# Designing a minibinder against a bacterial endoribonuclease L-PSP

The target was a bacterial endoribonuclease L-PSP.

Target sequence: MAGGYQSTYLCLYQKQRKMDIQQIKITPDTYAPFHLAQGYRVGDFLFISGQTALDDEGNLIGIGDFDKQAQKAFENLDKVLTAGGSSLKNVVKVTIMLRDMSNFEKIVALRARYFSAPYPADTILEVSSLFSPDALIEIEAIAVASDAAEWKK

Starting binder sequence: MRPQTLEEREAELEERFALLQRMFRSFLKQAPRLLEALKNDPGATPEEVEEQKKSNRRWYNLFKALIADYRRELREVRRALQ

Predicted starting complex, target first:
Amino acid sequence: MAGGYQSTYLCLYQKQRKMDIQQIKITPDTYAPFHLAQGYRVGDFLFISGQTALDDEGNLIGIGDFDKQAQKAFENLDKVLTAGGSSLKNVVKVTIMLRDMSNFEKIVALRARYFSAPYPADTILEVSSLFSPDALIEIEAIAVASDAAEWKK
Amino acid sequence: MRPQTLEEREAELEERFALLQRMFRSFLKQAPRLLEALKNDPGATPEEVEEQKKSNRRWYNLFKALIADYRRELREVRRALQ
């Protein structure tokens, strides 16, 4: 009887000390051949690689079209989040990399479209290059798993 | 956390290699088309065209190098399975 109590507490303690680490799997995974992951679930957190407007063959879509690239990048982000057991609504930190900061006002609208209050913590910056000259936006995120998220009022 | 078996390694390499080859075929179709469209864009500068050419060359070389690496790794795993 006493051993069951202590075993239960030791099990919970050991679970707290070790982080379960799972690679997020999608199919096809156009990042895998290049030796990087789409993301990881580490305990209750998801860490998502930067997403761009790539299709399932690794082609960039929406060349010269910021709105189309932004839409695809957010869709790809949501795809990876969903595969990891989360969603855009549980993103708590986002980093948005732009080739051209003149698109900043579009980002304000995109935040409203793809996120909801109380909106993620955010970093936005202009970069001199992404993986291709044609890539206009890249979005990386940190989220909480949906089964662990509890939003407080 | 168990070590990956050789059979699991082979299957992983085969899946990644097949995907890489599909991506390379798609790249070979799309990259020349995009470069030609850029060359014909009256708003494009010579510097932008040159940047795109360099990017296409880097990606072509990377695809070729990775394909060779996957072929080598698959040969090694298949040999070890015999």

All structures and binding effects here were computed rather than measured, and the predictions may be mistaken.

Mutant 1. The starting binder, the first reference, received M23Q in helix 1 and Q52H in helix 2. Met23 had rested against target Thr30 and Phe34, and Gln52 had hydrogen-bonded to target Asp134. The pair was predicted to boost binding and became the reference. Gln23 made only light contacts, and binder Ser26 lost its bond to target Glu57. His52 kept the Asp134 bond while also packing against that residue and target Pro133, so its ring was a plausible source of the gain.

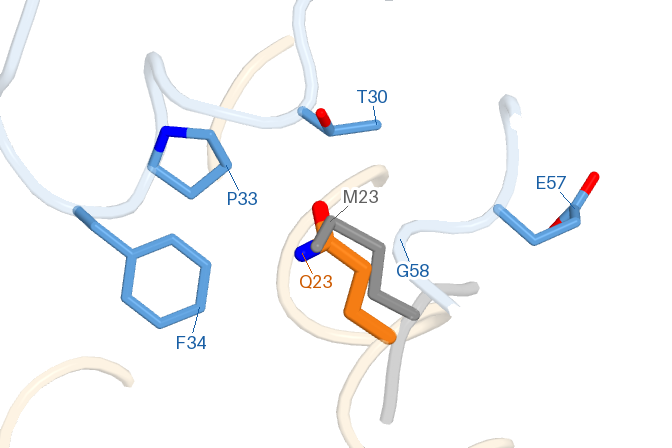
M23Q near target Thr30, Pro33, Phe34, Glu57 and Gly58, with the old side chain gray, the new one orange and target residues blue. In every panel, a dashed line is a polar contact in that particular model; the text counts only contacts that most of the models share.

Mutant 2. L20T and Y70W altered both helices. Leu20 had packed against target Pro33 and Phe34, and Tyr70 had hydrogen-bonded to the Pro33 backbone. Together they were expected to reduce affinity sharply. Thr20 only grazed Pro33, and Trp70 only grazed target His35. Threonine is shorter than leucine and tryptophan lacks tyrosine's hydroxyl, so both edits probably loosened the hold on this loop.

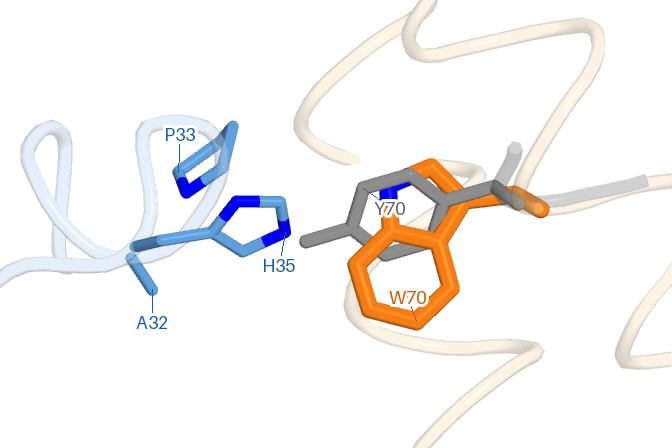
Y70W near target Ala32, Pro33 and His35.

Mutant 3. E51Y and S55N replaced two helix 2 residues that lay against target Pro133. The prediction was that they would weaken binding. Both new residues still touched Pro133, and Tyr51 added a hydrogen bond to target Ser129. The contacts did not explain the loss, but the case showed that an extra hydrogen bond need not improve a design.

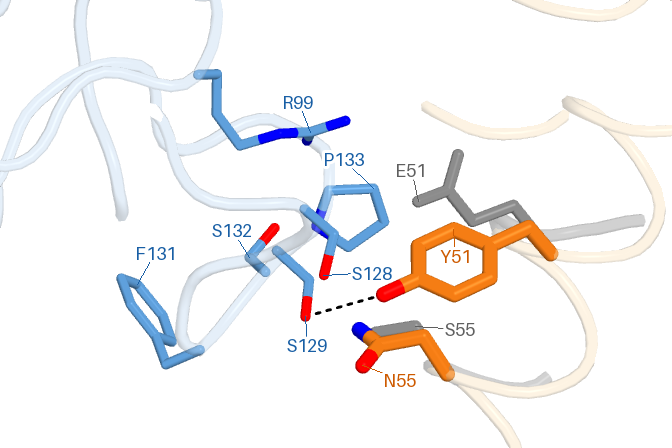
S55N and E51Y near target Arg99, Ser129, Phe131 and Pro133.

Mutant 4. L19Q changed a helix 1 leucine that touched target Pro28, Asp29 and Pro33, while R71Q changed a helix 2 arginine with no lasting target contact. This mutant was expected to enhance affinity and became the reference. Gln19 stayed against Pro33 and hydrogen-bonded to the backbone of target Asp56, and binder Gln23 now packed against target Glu57 and Gly58. An amide may have suited this polar edge better than leucine, although Gln71, still away from the target, could have contributed indirectly.

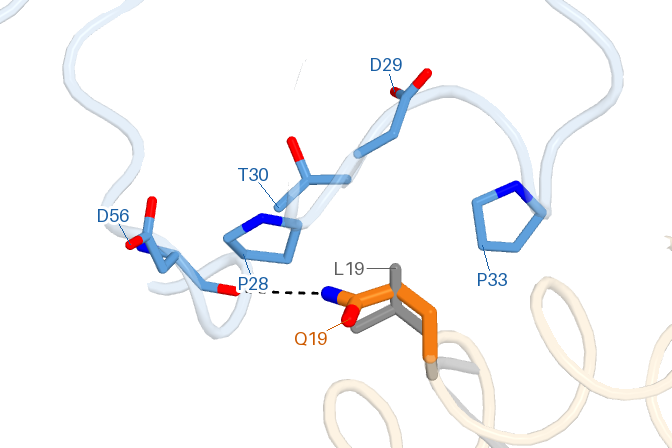
L19Q near target Pro28, Asp29, Thr30, Pro33 and Asp56.

Mutant 5. R16A and L20T shortened two helix 1 side chains. Arg16 had lain against target Ala32, and Leu20 against target Pro33 and Phe34. These edits were predicted to diminish binding. Ala16 hardly reached the target, and Thr20 kept Pro33 but lost Phe34. Reduced nonpolar contact was the likely cost, which a new bond from binder Tyr70 to the Ala32 backbone did not offset.

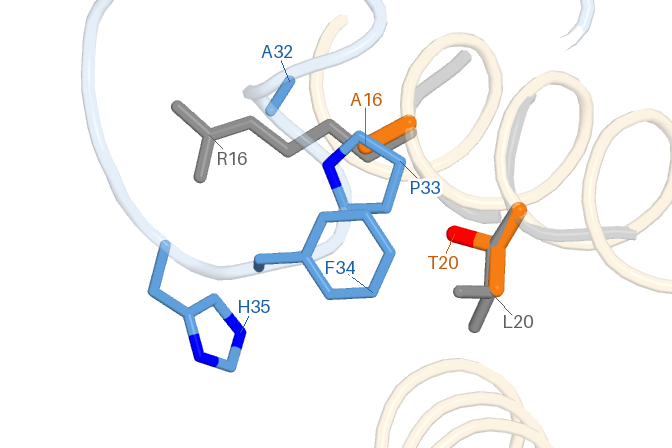
L20T and R16A near target Ala32, Pro33, Phe34 and His35.

Mutant 6. S26A and A31G fell in helix 1, where Ser26 had hydrogen-bonded to target Asn59 and Ala31 had no stable target contact. Predicted binding was essentially unchanged, and the reference stayed. Ala26 could not make the bond, but binder Gln30 now packed against Asn59 and bonded to the backbone of target Leu60, perhaps compensating. Gly31 remained out of contact.

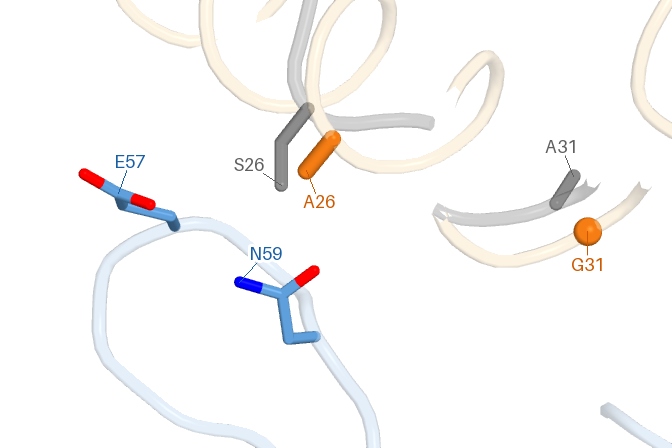
S26A and A31G, shown with target Glu57 and Asn59.

Mutant 7. M1S changed the binder's first residue, which sat in a loop clear of the target, and R16Q replaced the arginine against target Ala32. The pair was expected neither to help nor to hurt. Ser1 stayed clear and Gln16 kept the Ala32 contact, suggesting that this contact did not require a positive charge.

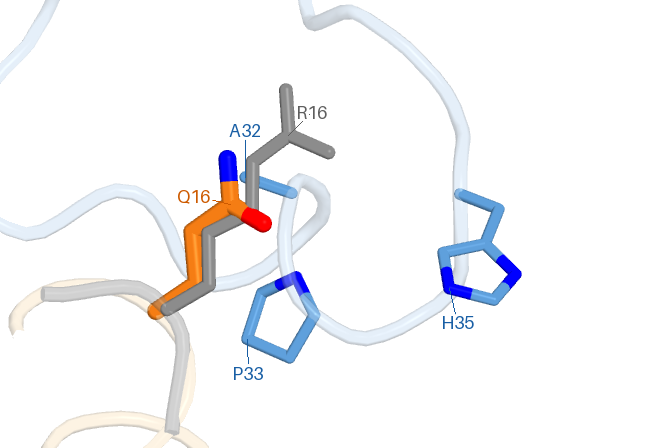
R16Q near target Ala32, Pro33 and His35.

Mutant 8. R16M was combined with H52Y. Arg16 had touched target Ala32, and His52 had packed against target Pro133 and Asp134 while hydrogen-bonding to the latter. This combination was expected to hurt binding. Both replacements preserved those contacts, but binder Ser26 lost its bond to target Asn59 and binder Glu51 left Pro133. The larger tyrosine may have shifted the binder, though the two edits were not separated.

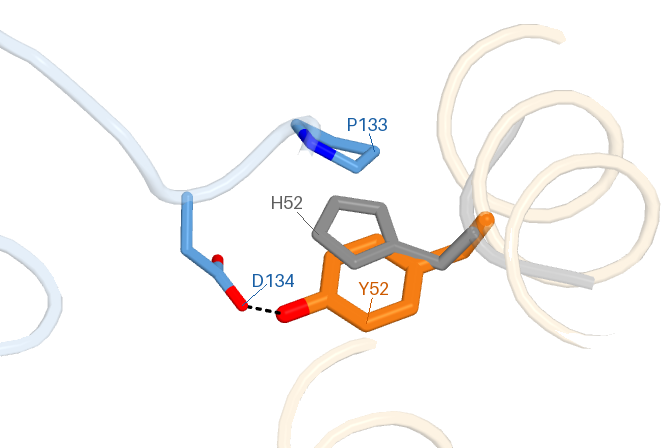
H52Y near target Pro133 and Asp134.

Mutant 9. Q30N and L34V shortened helix 1 residues that only brushed target Asn59 and Ile63, respectively. Affinity was predicted to stay about level. Asn30 hydrogen-bonded to Asn59, and Val34 packed against Ile63. Closer contact brought no clear benefit, so this edge of the interface probably contributed little.

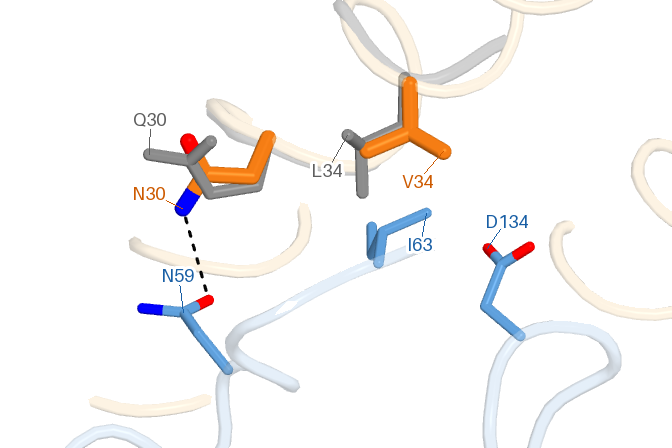
L34V and Q30N near target Asn59, Ile63 and Asp134.

Mutant 10. S26K replaced the serine bonded to target Asn59. W59M replaced a helix 2 tryptophan that packed against target Phe34 and Phe131 and hydrogen-bonded to the Phe131 backbone. The mutant was predicted to weaken binding. Lys26 formed a salt bridge with target Glu57, while Met59 retained only Phe34. An exposed salt bridge often gains little because it competes with water, and this one probably could not repay the lost Phe131 and Asn59 contacts.

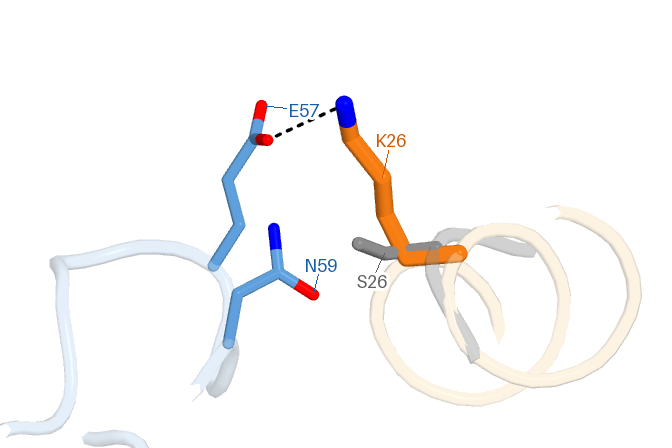
S26K near target Glu57 and Asn59.

Mutant 11. S26D and E51A changed the serine bonded to target Asn59 and the glutamate against target Pro133. Reduced affinity was the expected result. Asp26 kept the bond, but Ala51 scarcely reached Pro133. Binder Gln19 also lost its bond to target Asp56, and binder Gln23 drew away from target Glu57 and Gly58. The new negative charge may have been repelled by that acidic loop, with the thinner packing at Pro133 another possible cost.

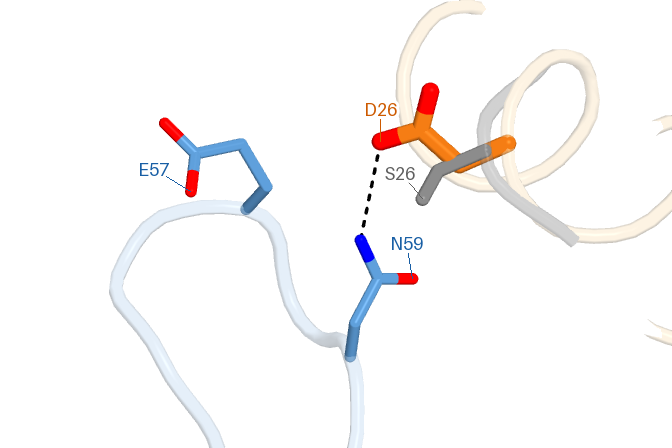
S26D near target Glu57 and Asn59.

Mutant 12. R16Y replaced the arginine against target Ala32, and L62M replaced a helix 2 leucine against target Phe34. No real change in binding was predicted. Tyr16 and Met62 each kept the original partner. Methionine, flexible and close to leucine in size, presumably supplied a similar nonpolar surface.

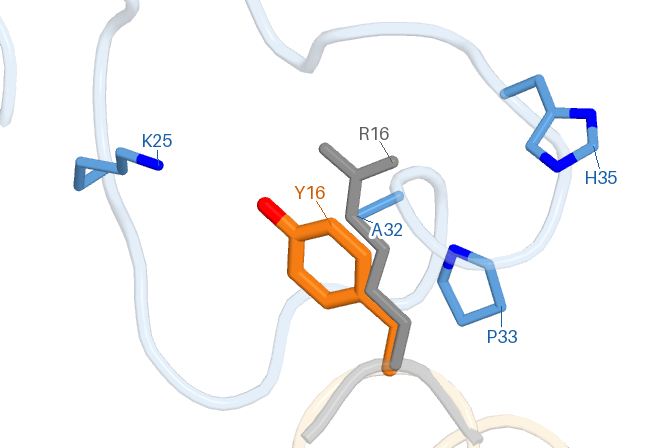
R16Y near target Lys25, Ala32, Pro33 and His35.

Mutant 13. W59F and L62F altered neighbors on helix 2. Both old residues had touched target Phe34, and Trp59 had also packed against and hydrogen-bonded to target Phe131. The two phenylalanines were predicted to diminish binding. Phe62 stayed on Phe34, but Phe59 kept only its packing with Phe131, since it lacked the indole NH needed for the bond. Those losses, or the stiffer and larger ring at 62, could have been responsible.

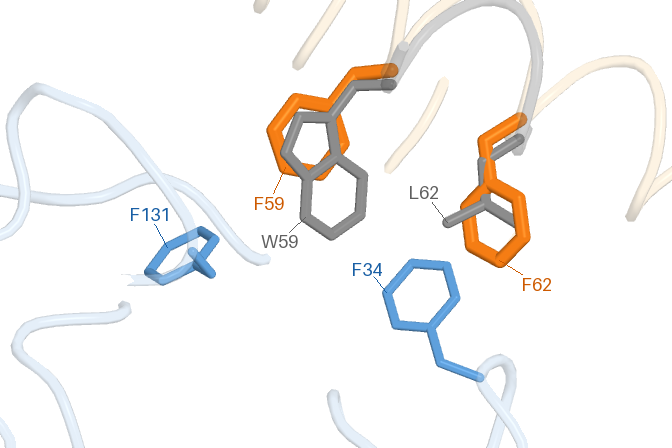
W59F and L62F near target Phe34 and Phe131.

Mutant 14. Q30T changed the glutamine that skimmed target Asn59, and Y70A removed the ring that lay on target Pro33 and bonded to its backbone. These edits were expected to hurt affinity. Thr30 gained a hydrogen bond to Asn59, but Ala70 had no lasting contact, and binder Leu20 lost target Phe34. Since a similar bond from Asn30 had been tolerated, removing the tyrosine was the likelier cause.

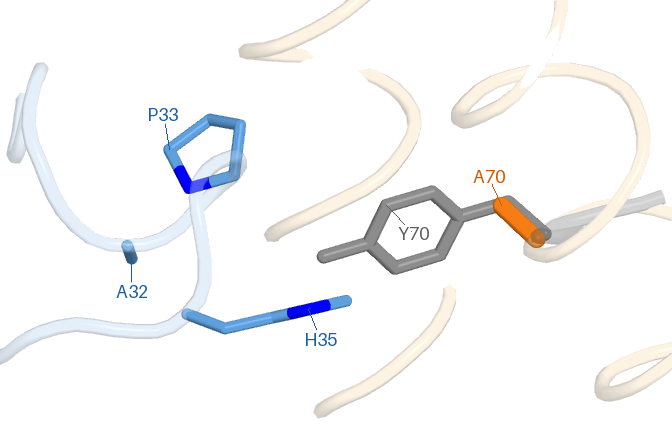
Y70A near target Ala32, Pro33 and His35.

Mutant 15. R16Y returned at the position facing target Ala32, now with F63Y in helix 2, where Phe63 had packed against target Phe34. Expected affinity remained about that of the reference. Both tyrosines maintained the old contacts. Position 63 apparently had room for a hydroxyl but gained nothing from it.

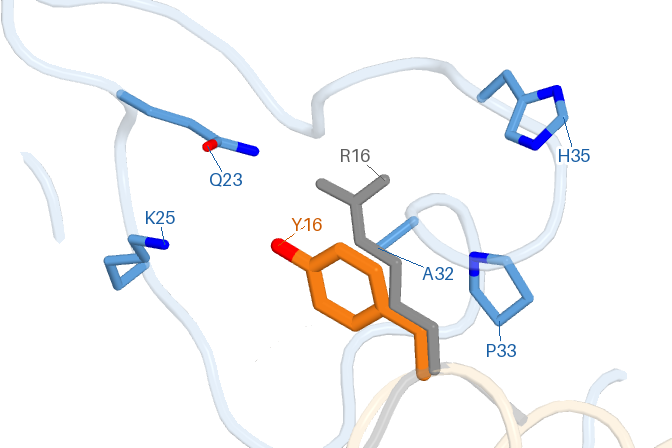
R16Y near target Gln23, Lys25, Ala32, Pro33 and His35.

Mutant 16. L20K and S55K put a lysine in each helix. Leu20 had covered target Pro33 and Phe34, and Ser55 had sat against target Pro133. The pair was predicted to weaken binding severely. No reliable bound arrangement emerged, so new contacts could not be assigned. Burying a charge against nonpolar rings is costly, and either lysine might have incurred that penalty.

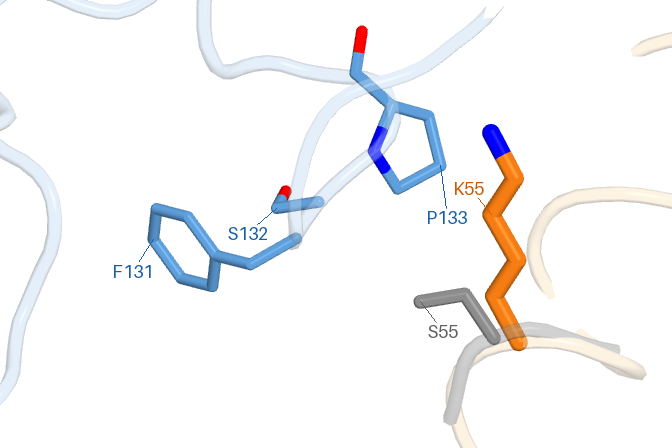
S55K near target Phe131, Ser132 and Pro133, with the mutant overlaid on the reference's pose.

Mutant 17. R16S and Q23H both lay in helix 1. Arg16 had touched target Ala32, while Gln23 had hydrogen-bonded to the backbone of target Thr30 and packed against Thr30, Glu57 and Gly58. A large reduction in affinity was expected. Ser16 made only glancing contact, and His23 reached target Phe34 but lost Glu57 and the Thr30 bond. Binder Ser26 and Tyr70 also lost their hydrogen bonds, suggesting that the rigid ring, the shortened residue 16, or both had unseated the binder.

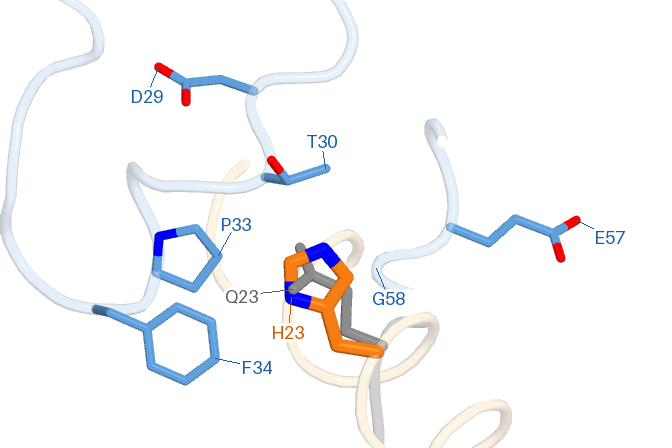
Q23H near target Asp29, Thr30, Pro33, Phe34, Glu57 and Gly58.

Mutant 18. L66M and Y70R changed successive turns of helix 2. Leu66 had packed against target Phe34, and Tyr70 had both rested on and bonded to target Pro33. They were predicted to diminish binding greatly. Met66 and Arg70 made only faint contact with that loop, and binder Ser26 lost its bond to target Asn59. These flexible chains probably could not reproduce the fit of a branched leucine and a flat tyrosine.

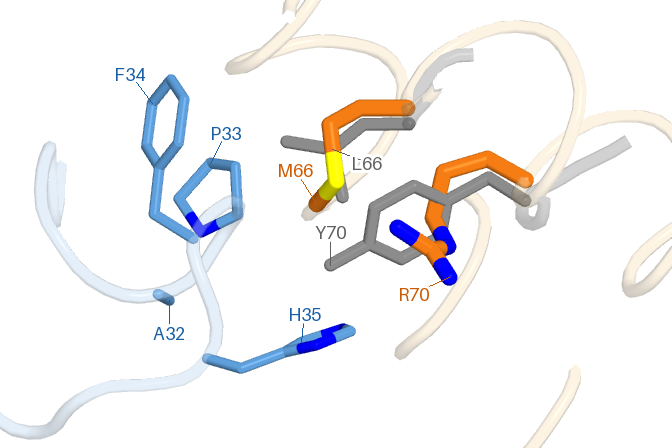
L66M and Y70R near target Ala32, Pro33, Phe34 and His35.

Mutant 19. Q30R replaced the glutamine that brushed target Asn59, and W59F again replaced the tryptophan spanning target Phe34 and Phe131. Binding was predicted to hold roughly steady, leaving the reference in place. Phe59 touched only Phe131, while Arg30 packed against Asn59 and hydrogen-bonded to the backbone of target Leu60. Either Arg30 compensated for the smaller ring, or W59F cost little and L62F had been the main burden in mutant 13.

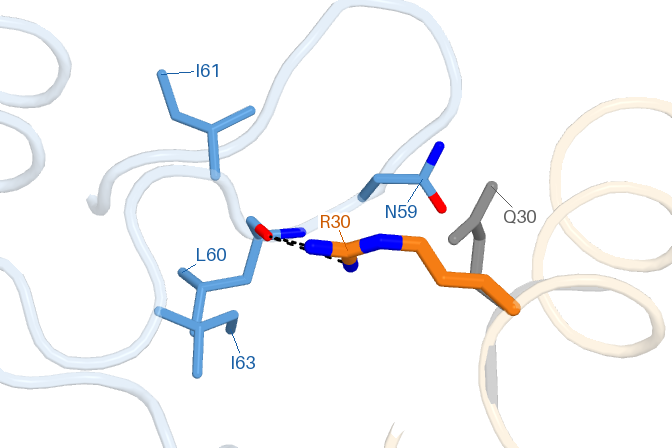
Q30R near target Asn59, Leu60, Ile61 and Ile63.

The best design overall was mutant 4, which carried L19Q, M23Q, Q52H and R71Q. It was predicted to strengthen binding relative to the start, and its interface was modelled with confidence.

Final binder sequence: MRPQTLEEREAELEERFAQLQRQFRSFLKQAPRLLEALKNDPGATPEEVEEHKKSNRRWYNLFKALIADYQRELREVRRALQ

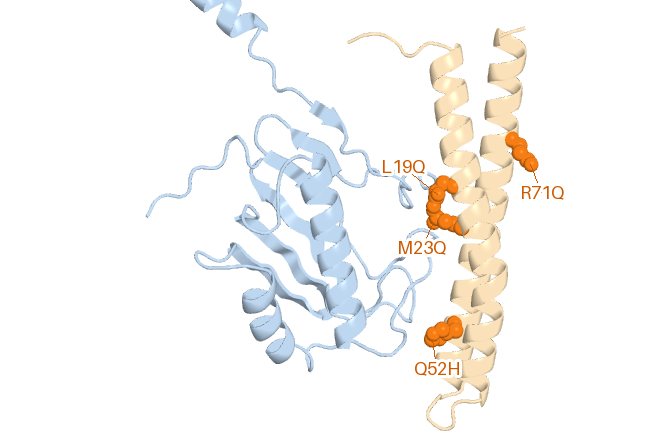
The final complex, with the target pale blue, the binder pale orange and the side chains that differ from the start as orange spheres.

The predictions favored nonpolar cover over target Pro33 and Phe34, supplied by binder Leu20, Trp59, Leu62, Phe63, Leu66 and Tyr70. Tyrosine at 70 offered both a ring and a hydroxyl for the Pro33 backbone. An aromatic residue at 59 reached target Phe131, with tryptophan adding a backbone bond. Methionine at 62 and tyrosine at 63 were tolerated.

Around that core, the predictions favored neutral polar residues: Gln19 and Gln23 for the backbones of target Asp56 and Thr30, and His52 for target Pro133 and Asp134, with binder Glu51 and Ser55 also against Pro133. Binder position 16 accepted arginine, glutamine or tyrosine against target Ala32, and positions 30 and 34 were permissive.

Because the edits came in pairs, the warnings about individual positions remained inferences. The predictions argued against shortening or charging binder Leu20, replacing Tyr70, trimming residue 16 to alanine or serine, charging residue 26, enlarging Ser55, or swapping Gln23 for histidine or His52 for tyrosine. New polar contacts at the rim generally did not make up for lost packing on the target's proline and phenylalanine rings.